# Nanobody substitutions against an EthD family reductase

The nanobody covers a largely hydrophobic surface where helices meet β-strands on an EthD family reductase from a Chloroflexota bacterium. All structures and binding effects described here are computed, not measured.

Target sequence: MGGPVVKLVLLFKHPRDENAFEEGYVRTLPLLEKMPGILRRQANTVLGGPFGASPYYRILEFYFDSYEKMDAAMTSPQGAAAGRALMEYAGNIVELVFADVFEDNTPLN

Starting nanobody: QVQLVESGGGSVQAGGSLRLSCAASGRTDNIFWTAWFRQAPGKERENVAVIKRFDGKTYYAESVKGRFTISRDNAKNTVYLQMNSLKPEDTAVYYCAANVLFIDNPSDESEYDYWGQGTQVTVSS

The two are predicted to dock like this:
């Protein structure tokens, strides 16, 4: 497996004020992207759930080649700056998830 | 929202021991950093110990190394500070603090957004 091995997931629940969230998000995303060791990033707008709604509003994913690299990113000055910015508007709705990434490139057809 | 409640403070003779508890409630699932700070009368608040939830790494102020131990009970959402070989200079109000996001200086009180009310520790000669 030659791709990323772990990922940091930021799960955002629905904000009370979507405009204020989007203003903070636009300011914060560049700070998150400056964290060292990011191999790939994905920003996902939640389409909803099977009954129309989902508890989640936005999902961010950042990929790293080890737990140690992910931890170094979160404890870097760049990570701390992003964290301070997030607390201003999203501290009560953001959740962090750490996951192993297991990719299987075997054709499915 | 996170709420922190300290307990276990009290009076003890020099050389004695106390165990402080910091019970967390509310949205505790993402607490990454828990720290103990203390403030003696007329002094600025200072970091005593820190524990990182992700890997359990700890940090101690030089003045307490070897005497104090910070630990976490995941089942109870509680962080402890075991204080041994207590000295009169350990007399202070002890505060528990927590952060749910990224920080780069875990000994800096400005990095913590959630704080308990404090518990008094008094060490007599």
């Amino acid at each position: 497996m030659g791709g990323p091995v772990v990922k940091l997931v930021l799960l955002f629940k629905h904000p009370r004020d979507e405009n204020a969230f989007e203003e903070g998000y636009v300011r914060t995303l560049p700070l998150l992207e400056k964290m060292p060791g990011i191999l790939r990033r994905q920003a996902n707008t939640v389409l909803g759930g099977p009954f129309g709604a989902s508890p989640y509003y936005r999902i961010l994913e950042f990929y790293f080649d080890s737990y140690e690299k992910m931890d170094a990113a979160m404890t870097s000055p760049q990570g701390a700056a992003a964290g301070r910015a997030l607390m201003e508007y999203a501290g009560n709705i953001v959740e962090l998830v750490f996951a192993d990434v297991f990719e299987d490139n075997t054709p499915l057809n | 929202q996170v709420q922190l409640v300290e307990s276990g403070g009290g009076s003890v003779q020099a050389g004695g021991s106390l165990r402080l508890s910091c019970a967390a409630s509310g949205r505790t699932d993402n607490i990454f950093w828990t720290a103990w700070f203390r403030q003696a009368p007329g002094k600025e608040r200072e970091n005593v110990a820190v524990i990182k939830r992700f890997d359990g790494k700890t940090y101690y102020a030089e003045s307490v190394k070897g005497r104090f131990t910070i630990s976490r009970d995941n089942a109870k959402n509680t962080v402890y500070l075991q204080m041994n070989s207590l000295k009169p200079e350990d007399t202070a109000v002890y505060y528990c603090a927590a952060n749910v996001l990224f920080i780069d200086n875990p000994s800096d009180e400005s990095e913590y957004d959630y704080w308990g009310q404090g518990t008094q520790v008094t060490v007599s000669s």

Numbering runs sequentially along each chain. Every substitution is in the nanobody, and each mutant is compared with the parent sequence, the best design up to that point.

## F102L

In predicted binding, is F102L an improvement or a regression over the parent sequence?

Result: A regression. In CDR3, F102 nestles among target L8, L32, M35, M74, G79 and L96. The smaller leucine may fill this hydrophobic pocket less well, but the mutant cannot be placed reliably enough to tell.

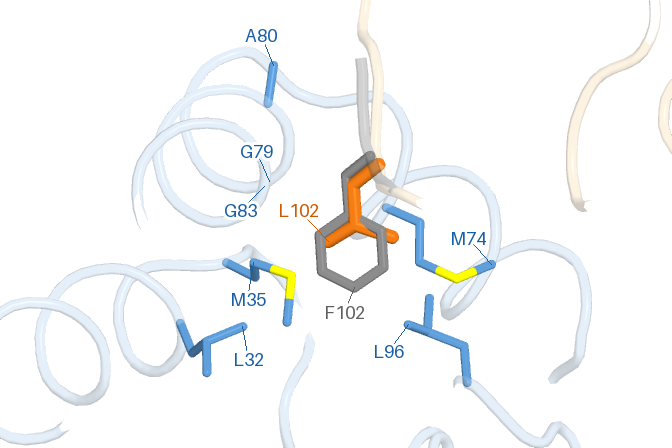
F102L near target L32, M35, M74 and L96, with the old side chain gray, the new one orange and target residues blue. Throughout, dashed lines are the polar contacts of just the one model drawn; a bond that most other predictions lack is treated as absent in the text.

## F102L/I103G

Would F102L/I103G be expected to outcompete the parent sequence for the target?

Result: Yes, plausibly it would. L102 lies against target M74, G79, G83 and L96, while its CDR3 neighbor 103 only grazes the target as either residue. Since F102L alone loses, glycine appears responsible, perhaps by letting the loop bend more freely. This mutant becomes the parent sequence.

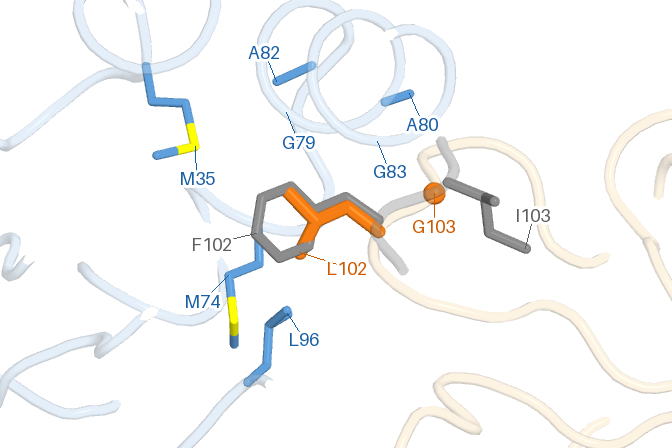
F102L/I103G near target M74, G79, A80 and G83.

## N99L

What is the predicted binding consequence of N99L?

Result: Enhanced binding. Neither residue at this CDR3 position holds a lasting target contact, though nanobody N30 gains a hydrogen bond to the backbone of target L96. The benefit is presumably indirect, possibly through loop shape. N99L joins the parent sequence.

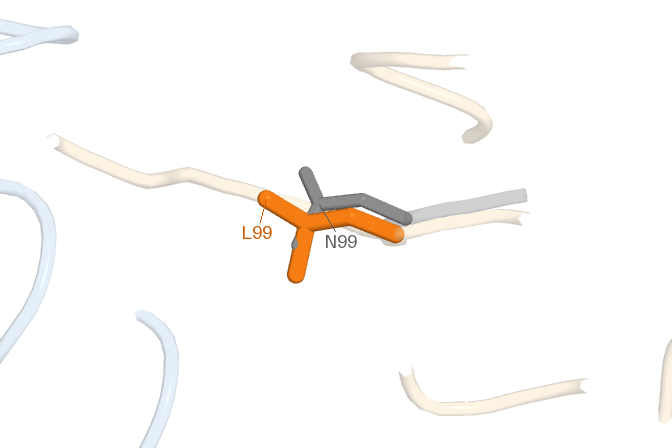
N99L, with no target residue close enough to be drawn.

## L101F/L102F

How would you characterize the modelled binding outcome of L101F/L102F?

Result: Improved binding. F101 keeps leucine's contacts with target L86, M87, V94 and L96 and adds G83 and G91. The restored F102 reaches target L8, and nanobody G103 gains a backbone hydrogen bond with target M74. The larger rings probably fill the space between helix and strands better, though this mutant cannot apportion the credit. Both enter the parent sequence.

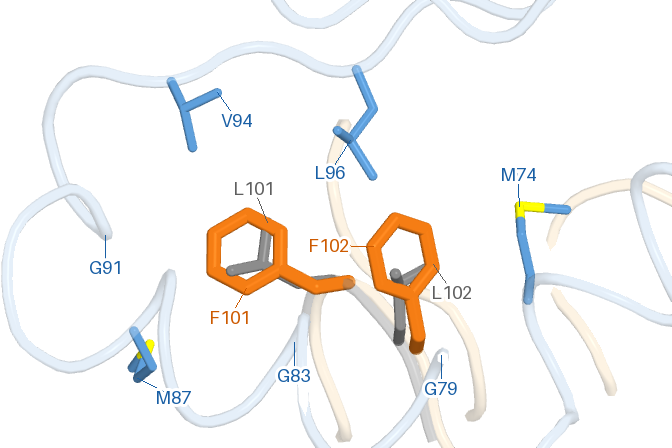
L101F/L102F near target M74, M87, V94 and L96.

## F32L/F102L

Is F32L/F102L predicted to bind less or more avidly than the parent sequence?

Result: Far less avidly. In CDR1, F32 rests on target M74 and T75, which leucine only brushes. L102 picks up target A82 but loses L8 and L96. Shrinking both rings probably loosens the fit around target M74.

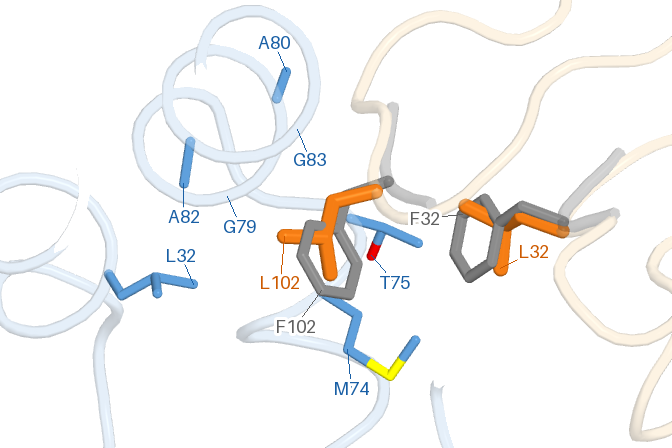
F32L/F102L near target M74, T75, G79 and A82.

## F101I/G103N

In modelled binding, is F101I/G103N a step forward or back from the parent sequence?

Result: A step back. I101 misses target G91 and L96, which the ring reaches. N103 lacks glycine's backbone hydrogen bond with target M74 and makes only glancing contacts. Either loss could matter.

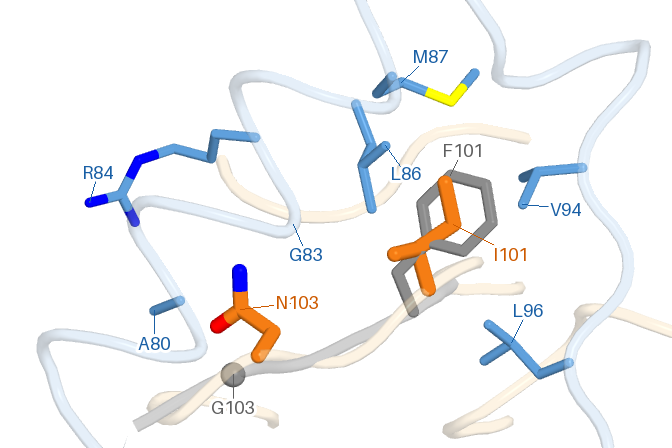
F101I/G103N near target R84, L86, M87 and L96.

## D29S/Y114L

Would D29S/Y114L be expected to outcompete the parent sequence?

Result: No, plausibly it would lose. Serine removes a CDR1 negative charge near target E95, which should ease repulsion. In CDR3, however, L114 gives up tyrosine's contact with target M87, and nanobody G103 loses its hydrogen bond. These losses may outweigh any relief, but neither substitution is tested alone.

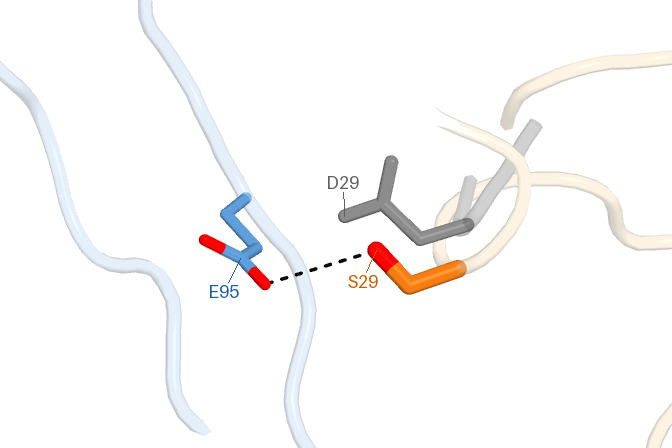
D29S beside target E95.

## F102L, with F101 and G103 present

What is the predicted binding consequence of F102L in this background?

Result: Reduced binding. Leucine keeps target M74, G79 and L96 but loses L8 and G83, and the hydrogen bond from nanobody G103 disappears. The pocket seems to prefer the ring's reach. The steeper drop with F32L/F102L suggests that F32L carries its own cost.

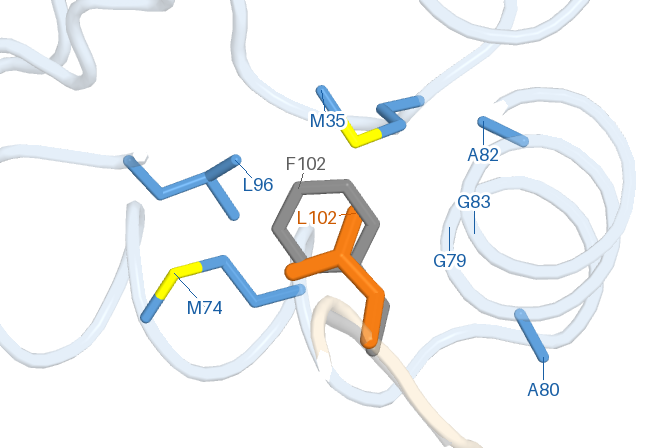
F102L near target M74, G79, G83 and L96.

## F32Y

How would you characterize the computed binding outcome of F32Y?

Result: Severely impaired binding. Tyrosine hydrogen-bonds to target D71, keeps M74 and trades T75 for F98. These contacts do not explain so large a drop. The hydroxyl may displace the ring, or be costly to strip of water.

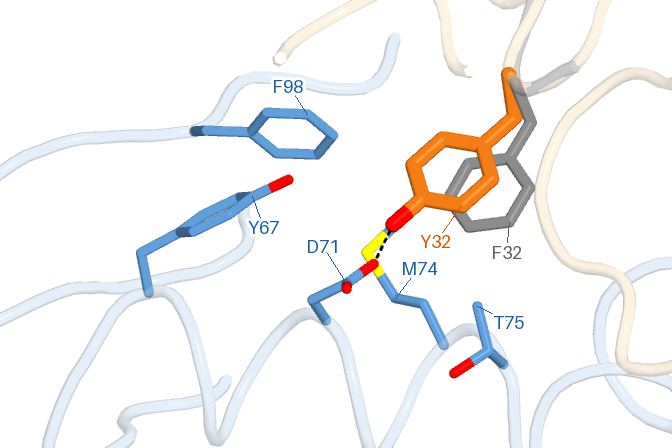
F32Y near target D71, M74, T75 and F98.

## N30L/D104I

Is N30L/D104I predicted to bind less or more avidly than the parent sequence?

Result: Much less avidly. In CDR1, N30 hydrogen-bonds to the backbone of target V94 and L96, whereas leucine merely leans on L96. In CDR3, I104 keeps target P77 and A80 but loses S76. A hydrocarbon side chain cannot satisfy a strand's polar backbone, a likely cost, although either substitution may contribute.

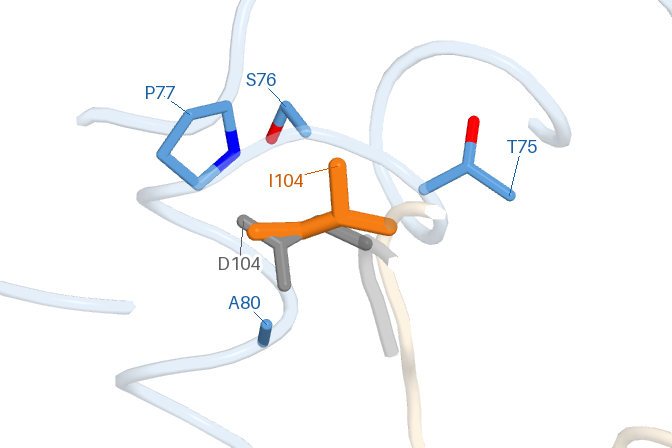
D104I near target S76, P77 and A80.

## F101I

In predicted binding, is F101I alone an improvement or a regression?

Result: A regression. Isoleucine stays against the target helix at G83, L86 and M87 but loses G91, V94 and L96, apparently too short to bridge to the strand. This substitution could suffice to explain the F101I/G103N outcome, leaving the effect of G103N uncertain.

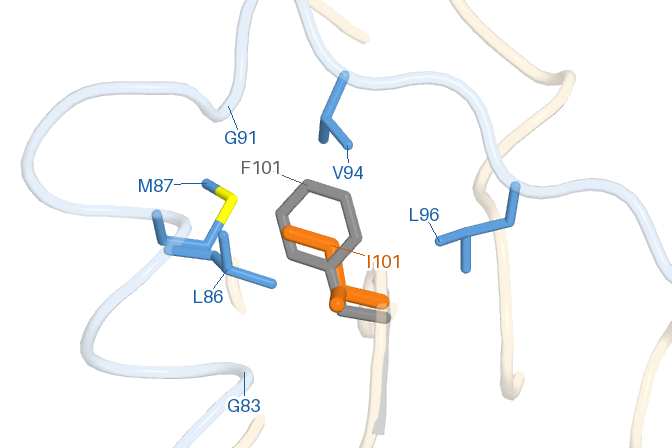
F101I near target L86, M87, V94 and L96.

## D29P/G103Y

Would D29P/G103Y be expected to outcompete the parent sequence?

Result: No, plausibly it would lose by a wide margin. P29 removes the like-charge pairing with target E95 but makes no lasting contact. Y103 meets target R84 and forfeits the backbone hydrogen bond with M74, while nanobody F102 loses target L8. Tyrosine may unseat CDR3, and proline may distort CDR1.

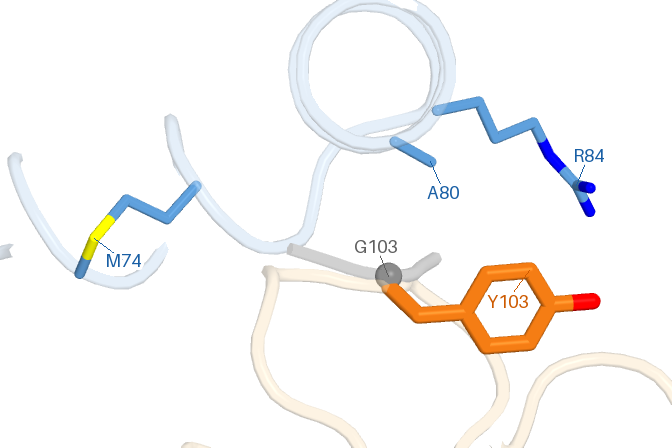
G103Y near target M74, A80 and R84.

## F54M

What is the predicted binding consequence of F54M?

Result: Greatly reduced binding. In CDR2, F54 sits against target Y67 and F98. Methionine keeps both and adds D71 and M74, so contacts alone do not explain the drop. A rigid ring may suit these aromatic neighbors better than a flexible chain.

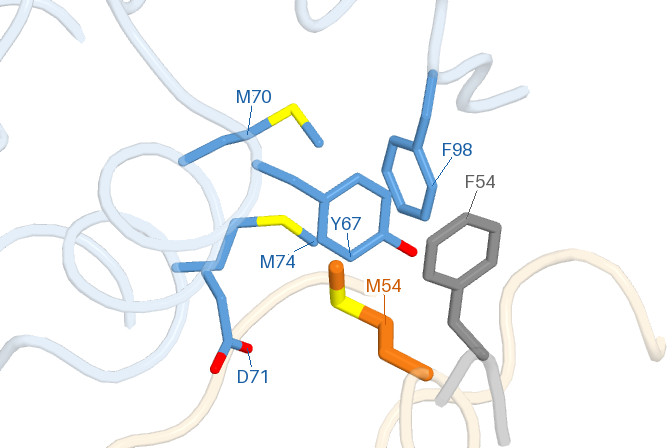
F54M near target Y67, D71, M74 and F98.

## G103Y/D104Q

How would you characterize the modelled binding outcome of G103Y/D104Q?

Result: Strongly impaired binding. Y103 again exchanges the hydrogen bond with target M74 for contact with R84. Q104 retains target P77 but loses S76 and A80. Both G103Y mutants fare very poorly, which casts suspicion on bulk at 103 without isolating it.

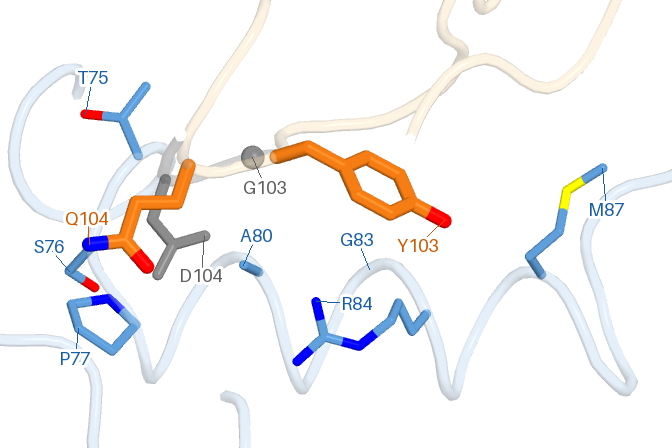
G103Y/D104Q near target S76, P77, A80 and R84.

## D55E

Is D55E predicted to bind less or more avidly than the parent sequence?

Result: Far less avidly. In CDR2, D55 touches and hydrogen-bonds to target Y67, despite lying near the like charge of D71. Glutamate keeps the charge but holds no lasting contact, suggesting that its extra length spoils the geometry.

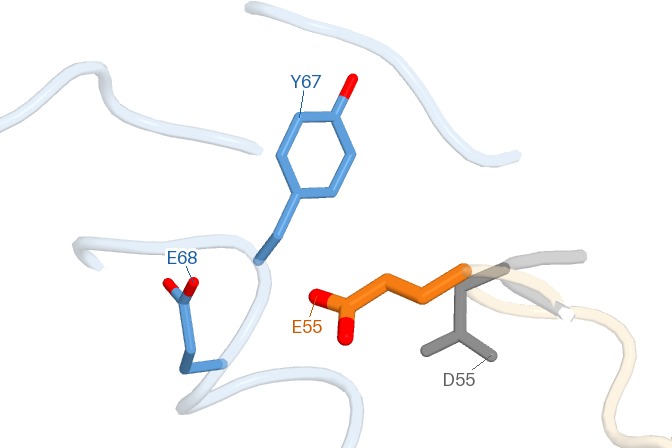
D55E near target Y67 and E68.

## D55N/F101L

In computed binding, is D55N/F101L an improvement or a regression?

Result: A regression. N55 removes the repulsion with target D71 but also loses the hydrogen bond to Y67. L101 no longer reaches target G91, and nanobody D113 and Y114 leave target M87. Either substitution could be responsible.

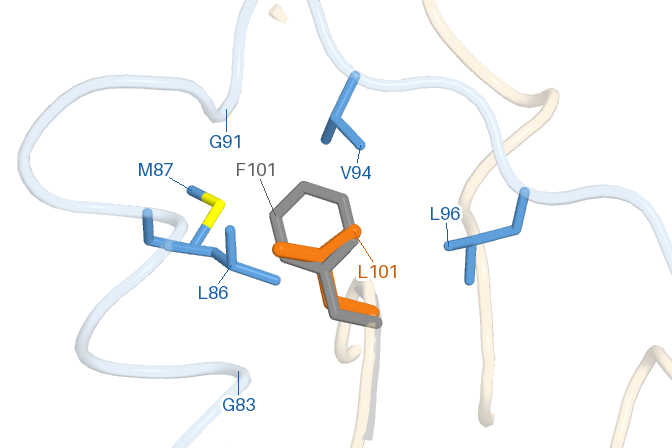
F101L near target L86, M87, G91 and V94.

## What this target wants from a binder

The best design carries N99L, L101F and I103G, with F102 restored. It is predicted to bind far better than the starting nanobody, with moderate confidence in the modelled interface.

Final nanobody: QVQLVESGGGSVQAGGSLRLSCAASGRTDNIFWTAWFRQAPGKERENVAVIKRFDGKTYYAESVKGRFTISRDNAKNTVYLQMNSLKPEDTAVYYCAALVFFGDNPSDESEYDYWGQGTQVTVSS

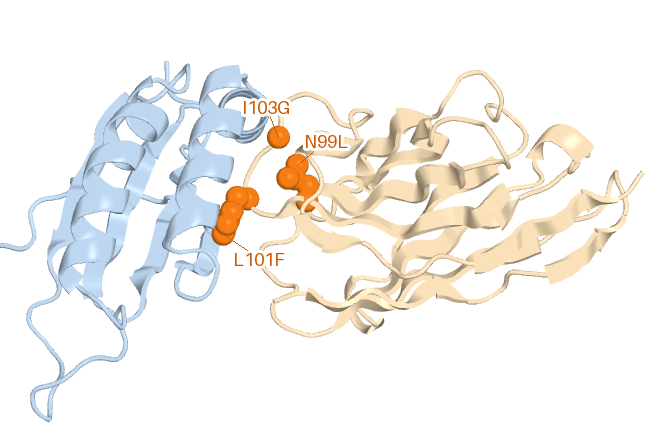
The final complex, with the target pale blue, the nanobody pale orange and side chains that differ from the start as orange spheres.

The predictions favor phenylalanine at four nanobody positions: 101 bridging target M87 and the strand at V94 and L96, 102 reaching target L8, 32 against target M74 and T75, and 54 against target Y67 and F98. They also favor glycine at 103, whose backbone bonds to target M74, and leucine at 99, which seems to act indirectly.

Around this core, they favor the short aspartate at nanobody 55 for bonding to target Y67. Paired substitutions lend weaker support to keeping nanobody N30 along the target strand, D104 by target P77 and Y114 on target M87. The salt bridge from nanobody K52 to target D71 is untested.

The predictions argue against replacing the rings with aliphatic side chains, adding a hydroxyl at 32, lengthening 55 and, less certainly, putting bulk at 103. Extra contacts or the removal of a like charge do not by themselves ensure better predicted binding.